User: Which surface does this minibinder cover on its target, the surface-adhesin protein E-like domain-containing protein from Duganella?
Target: MKIPFIFAGLLLVSVNAAADWTKLTTHPGQVEYVDFSTVRTDGALKQIWQLQDFETEKCIGAACYRSIKSLHQYDCKHETSRIKYVVFYAEAMGQGRDLKTLNERELGSDGEFAPVVPGTQGYYEFQGICGTEQKKK
Starting binder: MEVKEKEDIIVALMIFKIRLQYYGPAAMKLSPPKINPKVFKKVNKKNIDKLKELAQEKVDKADNSIDEIEDLIDDLIEEIKKQ

Reply: The binder lays its first helix across a face of strands bordered by short helices and loops. That face includes the target's nonpolar I60, I83, V86, F88 and L102, and its polar Q30, Q52 and D110. All structures and binding outcomes here are computed from models, not measured.

User: Binder V11 rests on target I60, K100 and L102, L30 grazes target P115, and N64 hydrogen-bonds to the target's G119 backbone. Is V11→A + L30→D + N64→Q likely to harm binding?

Reply: Yes, it is predicted to be far worse than the start, with no reliable bound pose. Alanine may leave a gap against the nonpolar patch, but any of the edits could be responsible.

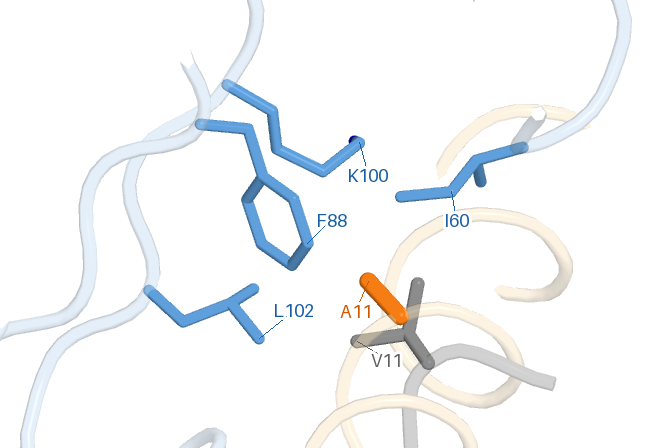
V11→A near target I60, F88, K100 and L102, with the old side chain gray, the new one orange and target residues blue. Each close-up shows one of several predicted models, with close polar atoms joined by dashes; only those that persist from model to model count as bonds in the text.

User: Binder M14 lies against target I60, Y65 and F88, R19 forms a salt bridge and hydrogen bond with target D110, and P32 brushes target S109. Does binding get better or worse with M14→H + R19→K + P32→A?

Reply: Most likely neither, so the start stays. H14 gives up target I60 but hydrogen-bonds to Y65, K19 keeps the salt bridge, and A32 has no lasting contact. Retaining the charge and gaining a polar bond may offset the lost packing.

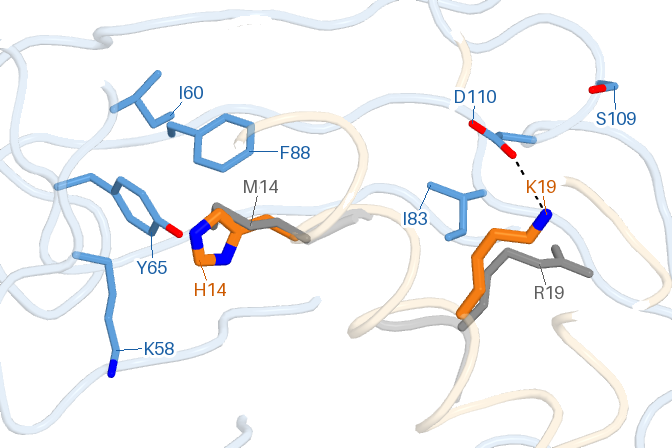
M14→H and R19→K near target I60, Y65, F88 and D110.

User: Binder Q21 hydrogen-bonds to target Q30 and Q52, K34 touches target S109, and V11 sits on its nonpolar patch. Is V11→D + Q21→N + K34→N a gain, a loss or neutral?

Reply: A large predicted loss, and the model cannot place the binder with confidence. Burying aspartate against nonpolar groups is probably costly, and the shorter N21 may not reach its partners.

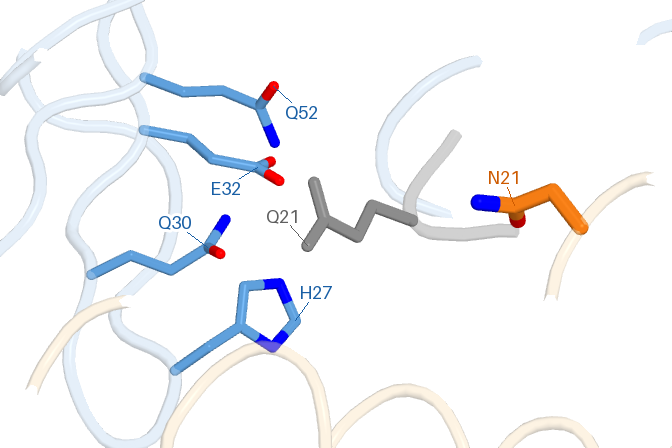
Q21→N, overlaid on the earlier pose, near target Q30, E32 and Q52.

User: Next to V11, binder I15 contacts target V86, L102, L107 and D110, while P33 has no stable partner. Up, down or flat after V11→H + I15→K + P33→I?

Reply: Sharply down in the prediction, with no dependable complex. Polar and charged groups plausibly suit this greasy patch poorly, though the edits are not separated.

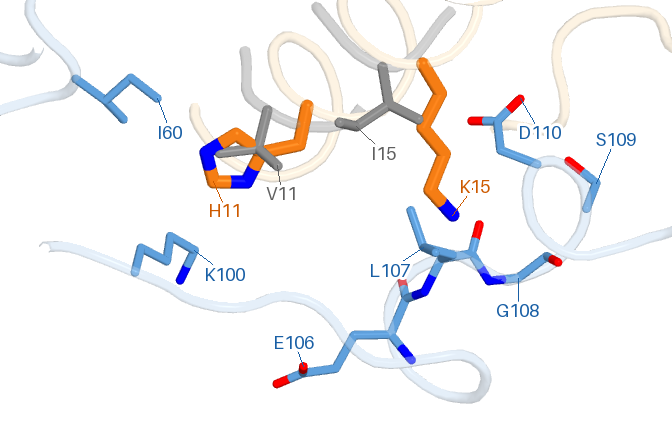
I15→K and V11→H, overlaid on the earlier pose, near target I60, K100, L107 and D110.

User: Binder E7 leans on target I60 and G61. What is expected of E7→A + I15→N + N64→S, which also replaces the I15 packing and the N64 bond?

Reply: Binding is likely much impaired relative to the start, and no convincing pose emerges. Asparagine would be a poor partner for the target's leucines, although shortening binder residues 7 and 64 could also matter.

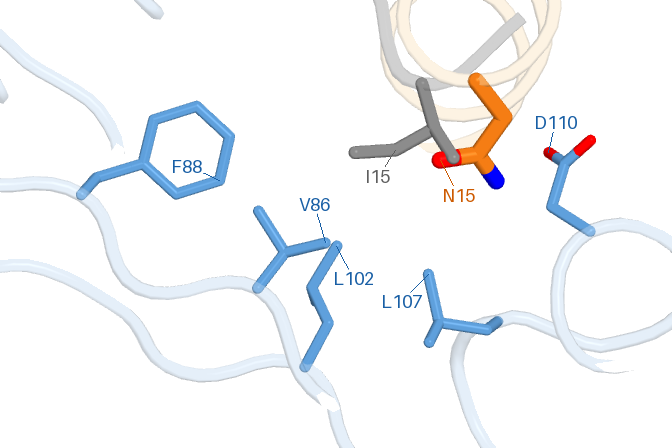
I15→N, overlaid on the earlier pose, near target V86, F88, L102 and L107.

User: Does M14→Q + P32→A + N64→D weaken or strengthen the grip? The old residues meet the target around Y65, S109 and G119, respectively.

Reply: It weakens the predicted grip greatly, leaving the placement uncertain. P32→A has already appeared in a neutral variant, so suspicion falls on the others. Aspartate, unlike asparagine, cannot donate a side-chain hydrogen bond to a backbone carbonyl.

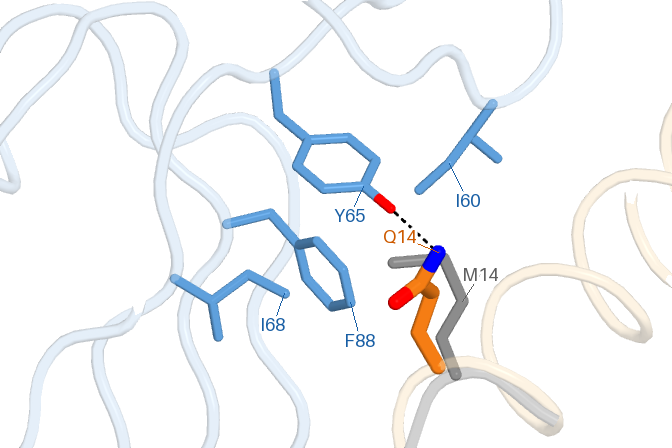
M14→Q near target I60, Y65, I68 and F88.

User: Binder I18 touches target I83, and E70 skims target H27. Y22 hydrogen-bonds to target Q50 and E125 and lies against H72 and G122. Is I18→V + Y22→F + E70→L likely to be harmful?

Reply: Yes, it is predicted to be far worse, without a trustworthy pose. Valine may fall short of target I83 and phenylalanine lacks the bonding hydroxyl, but neither effect is isolated.

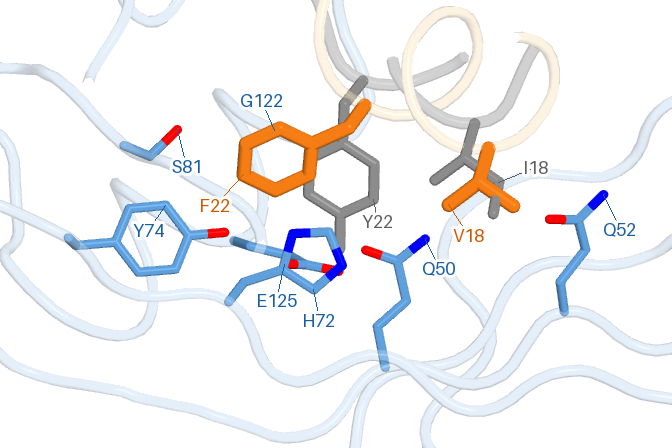
Y22→F and I18→V near target Q50, Q52, H72 and E125.

User: Binder I66, in a loop, rests against target H27. Better or worse with I66→V?

Reply: Better, most likely, and it becomes the best design so far. V66 has no persistent target contact, but new hydrogen bonds join binder R19, S31 and K34 to target L107, E112 and E106, respectively. The smaller side chain may let the binder settle differently, since the local contacts do not explain the gain.

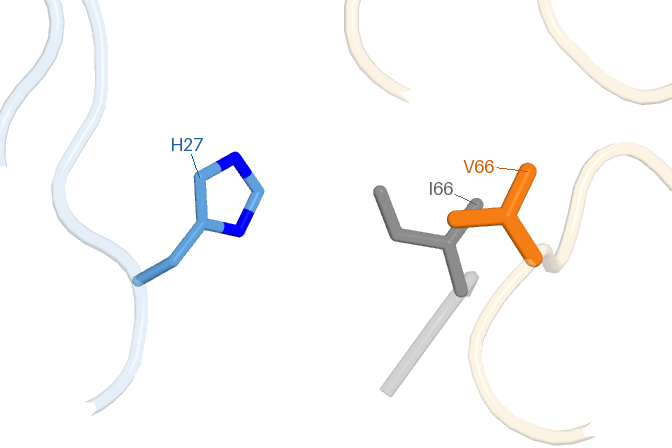
I66→V near target H27.

User: Binder K34 now has a backbone bond with target E106, touches G108 and forms a salt bridge with D110. Gain, loss or neutral for K34→N?

Reply: Neutral in the prediction, so it is not kept. N34 hydrogen-bonds to the target's L107 backbone and, through its own backbone, to D110. These bonds seem to compensate for the salt bridge, suggesting that the charge is dispensable.

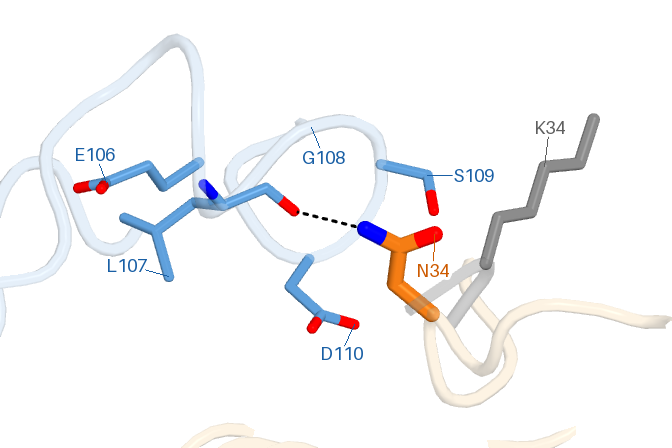
K34→N near target E106, L107, G108 and D110, with the old binder overlaid on the new pose.

User: Binder Y22 bonds to target Q50 and G122 and lies against H72 and Q121. The binder's K58 and E70 have no regular target partner. Up, down or flat after Y22→L + K58→L + E70→L?

Reply: Far down, by prediction, with no well-defined complex. Replacing two charges with leucines might disturb the binder's own helices, but the contacts do not identify a cause.

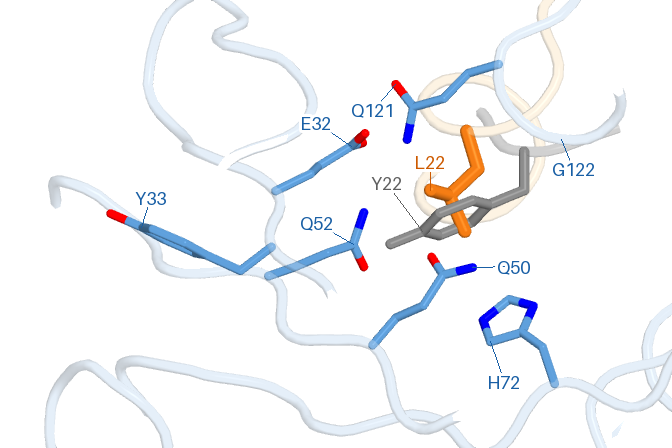
Y22→L near target Q50, H72, Q121 and G122.

User: Binder A27, in the second helix, makes no consistent contact with the target. How should A27→I compare with the best design so far?

Reply: It is likely much impaired, with no credible pose. No lost contact explains this. A bulky, branched side chain may crowd the binder's fold or the nearby target surface.

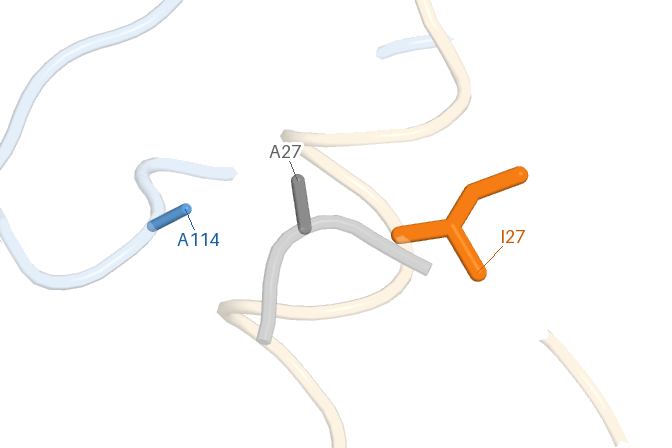
A27→I, overlaid on the earlier pose, near target A114.

User: Binder M14 still meets target I60, Y65 and F88, Y23 rests on target S81, and A26 has no settled contact. Does M14→Q + Y23→M + A26→Q weaken or strengthen the grip?

Reply: It strengthens the predicted grip, and all three edits carry forward. The pose shifts: Q14 hydrogen-bonds to target Y65, M23 lies on A114, and Q26 reaches V117. The flexible side chains may fit that target loop better, though the credit is shared. Glutamine at 14 is evidently acceptable in this setting, despite its earlier appearance in a losing variant.

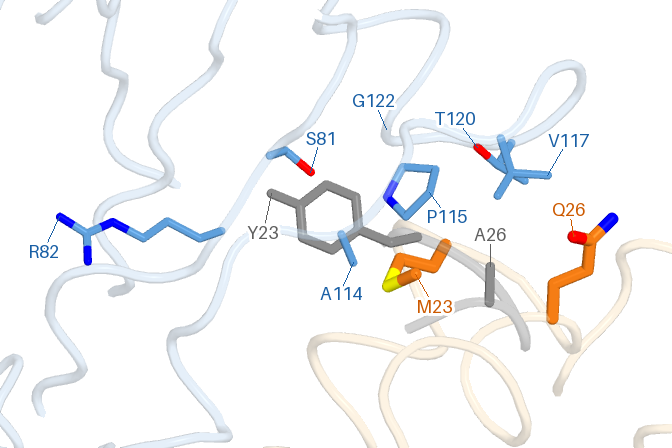
Y23→M and A26→Q near target S81, A114, P115 and V117.

User: Binder P33 only just reaches target D110. Is P33→G likely to be harmful?

Reply: No, likely neutral, and it is not adopted. G33 holds no contact. Binder R19 gains a bond to the target's S109 backbone while L30 leaves target P115, so the small changes may cancel.

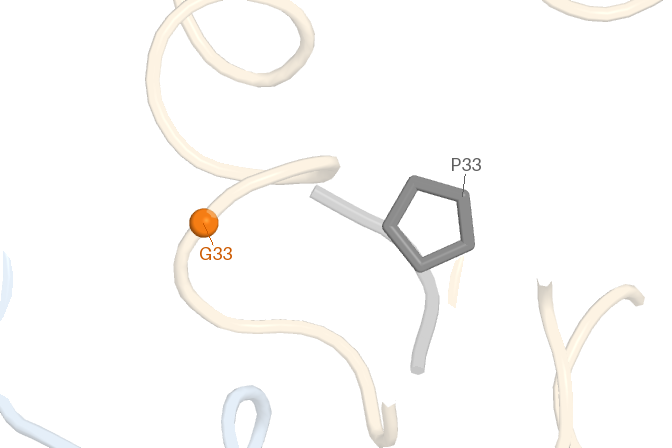
P33→G, with the old binder overlaid on the new pose and no target residue close enough to draw.

User: Binder Y22 now sits against target H72, I83 and G122, with backbone bonds to T120 and G122. M23 touches target A114, and N64 still bonds to G119. Better or worse with Y22→L + M23→Y + N64→Q?

Reply: Much worse, most likely, and the binding position is unresolved. Tyrosine at 23 may not suit the shifted pose, or glutamine may miss the bond to target G119.

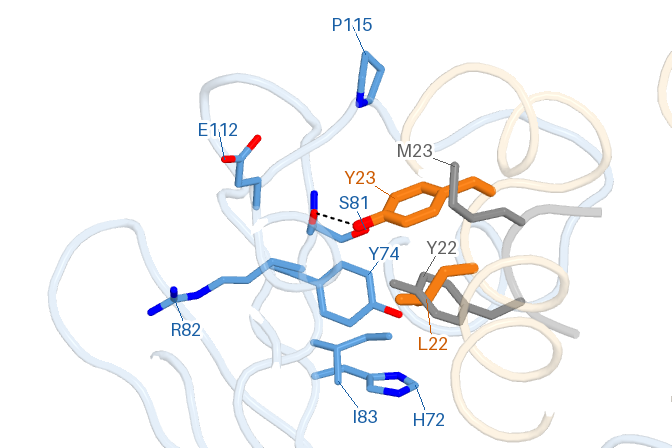
Y22→L and M23→Y near target H72, S81, I83 and P115.

User: Binder Y22 and P33 have those same contacts, and E70 sits near the like-charged target E32. Gain, loss or neutral for Y22→L + P33→G + E70→L?

Reply: A predicted gain, giving a new best design so far. L22 keeps both backbone bonds and nestles among target Q50, H72, Q121 and G122. The G33 backbone bonds to target S109 and D110, and L70 rests on H27.

Removing charge repulsion and fitting leucine at 22 may both help, while P33→G alone was neutral. Both leucines also appeared in losing variants, so their value probably depends on the rest of the sequence.

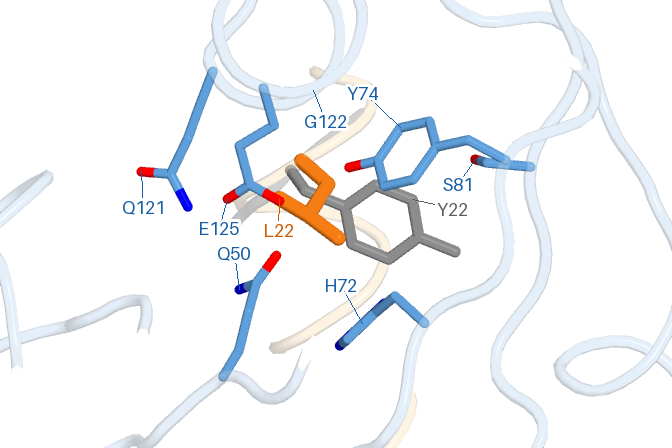
Y22→L near target Q50, H72, Q121 and G122.

User: Binder N64 hydrogen-bonds to the target's G119 backbone and touches T120. Up, down or flat after N64→Q?

Reply: Steeply down in the prediction, so N64 stays. Q64 touches target G119 and T120 but loses the hydrogen bond, and binder K17 loses its bond to target Q30. One extra methylene probably misplaces the amide. This may also help explain the earlier losses involving position 64.

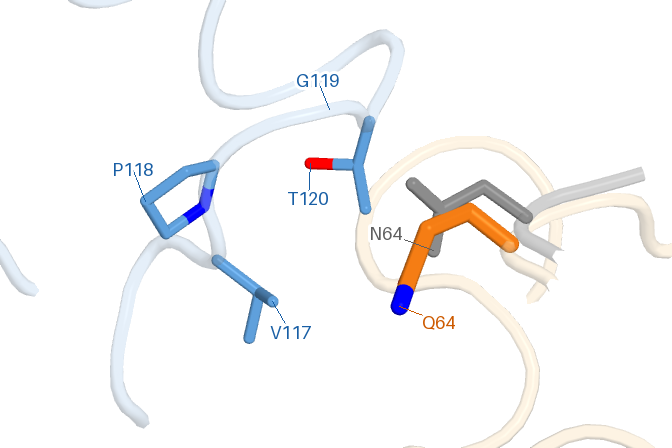
N64→Q near target G119 and T120.

User: Which design is best overall, and what does this target want?

Reply: The best carries M14→Q + Y22→L + Y23→M + A26→Q + P33→G + I66→V + E70→L. It is predicted to bind far better than the start, with a confidently modelled interface.
Final binder: MEVKEKEDIIVALQIFKIRLQLMGPQAMKLSPGKINPKVFKKVNKKNIDKLKELAQEKVDKADNSVDEILDLIDDLIEEIKKQ

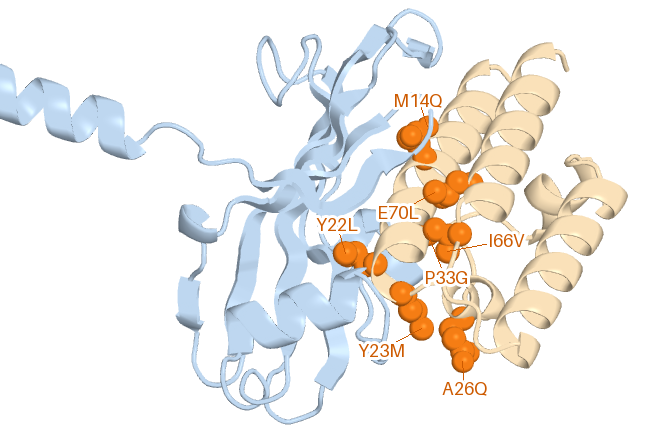
The final complex, with the target pale blue, the binder pale orange and side chains that differ from the start as orange spheres.

The predictions favor a first helix with nonpolar V11 and I15 against target I60, V86, F88 and L102, and I18 against I83. Binder position 14 accepts a polar partner for target Y65, and a long, basic residue at 19 suits the region around D110.

In combination, they favor leucine at binder position 22 beside target H72 and G122, methionine and glutamine at 23 and 26 along the target's A114–V117 loop, glycine at 33, and leucine at 70 against target H27. Single edits give the clearest guidance: asparagine at 64 for the bond to target G119, valine over isoleucine at 66, and alanine at 27.

The predictions argue against replacing N64, adding bulk at 27 and, on evidence from combined edits only, shrinking V11 or putting polar or charged side chains at 11 and 15.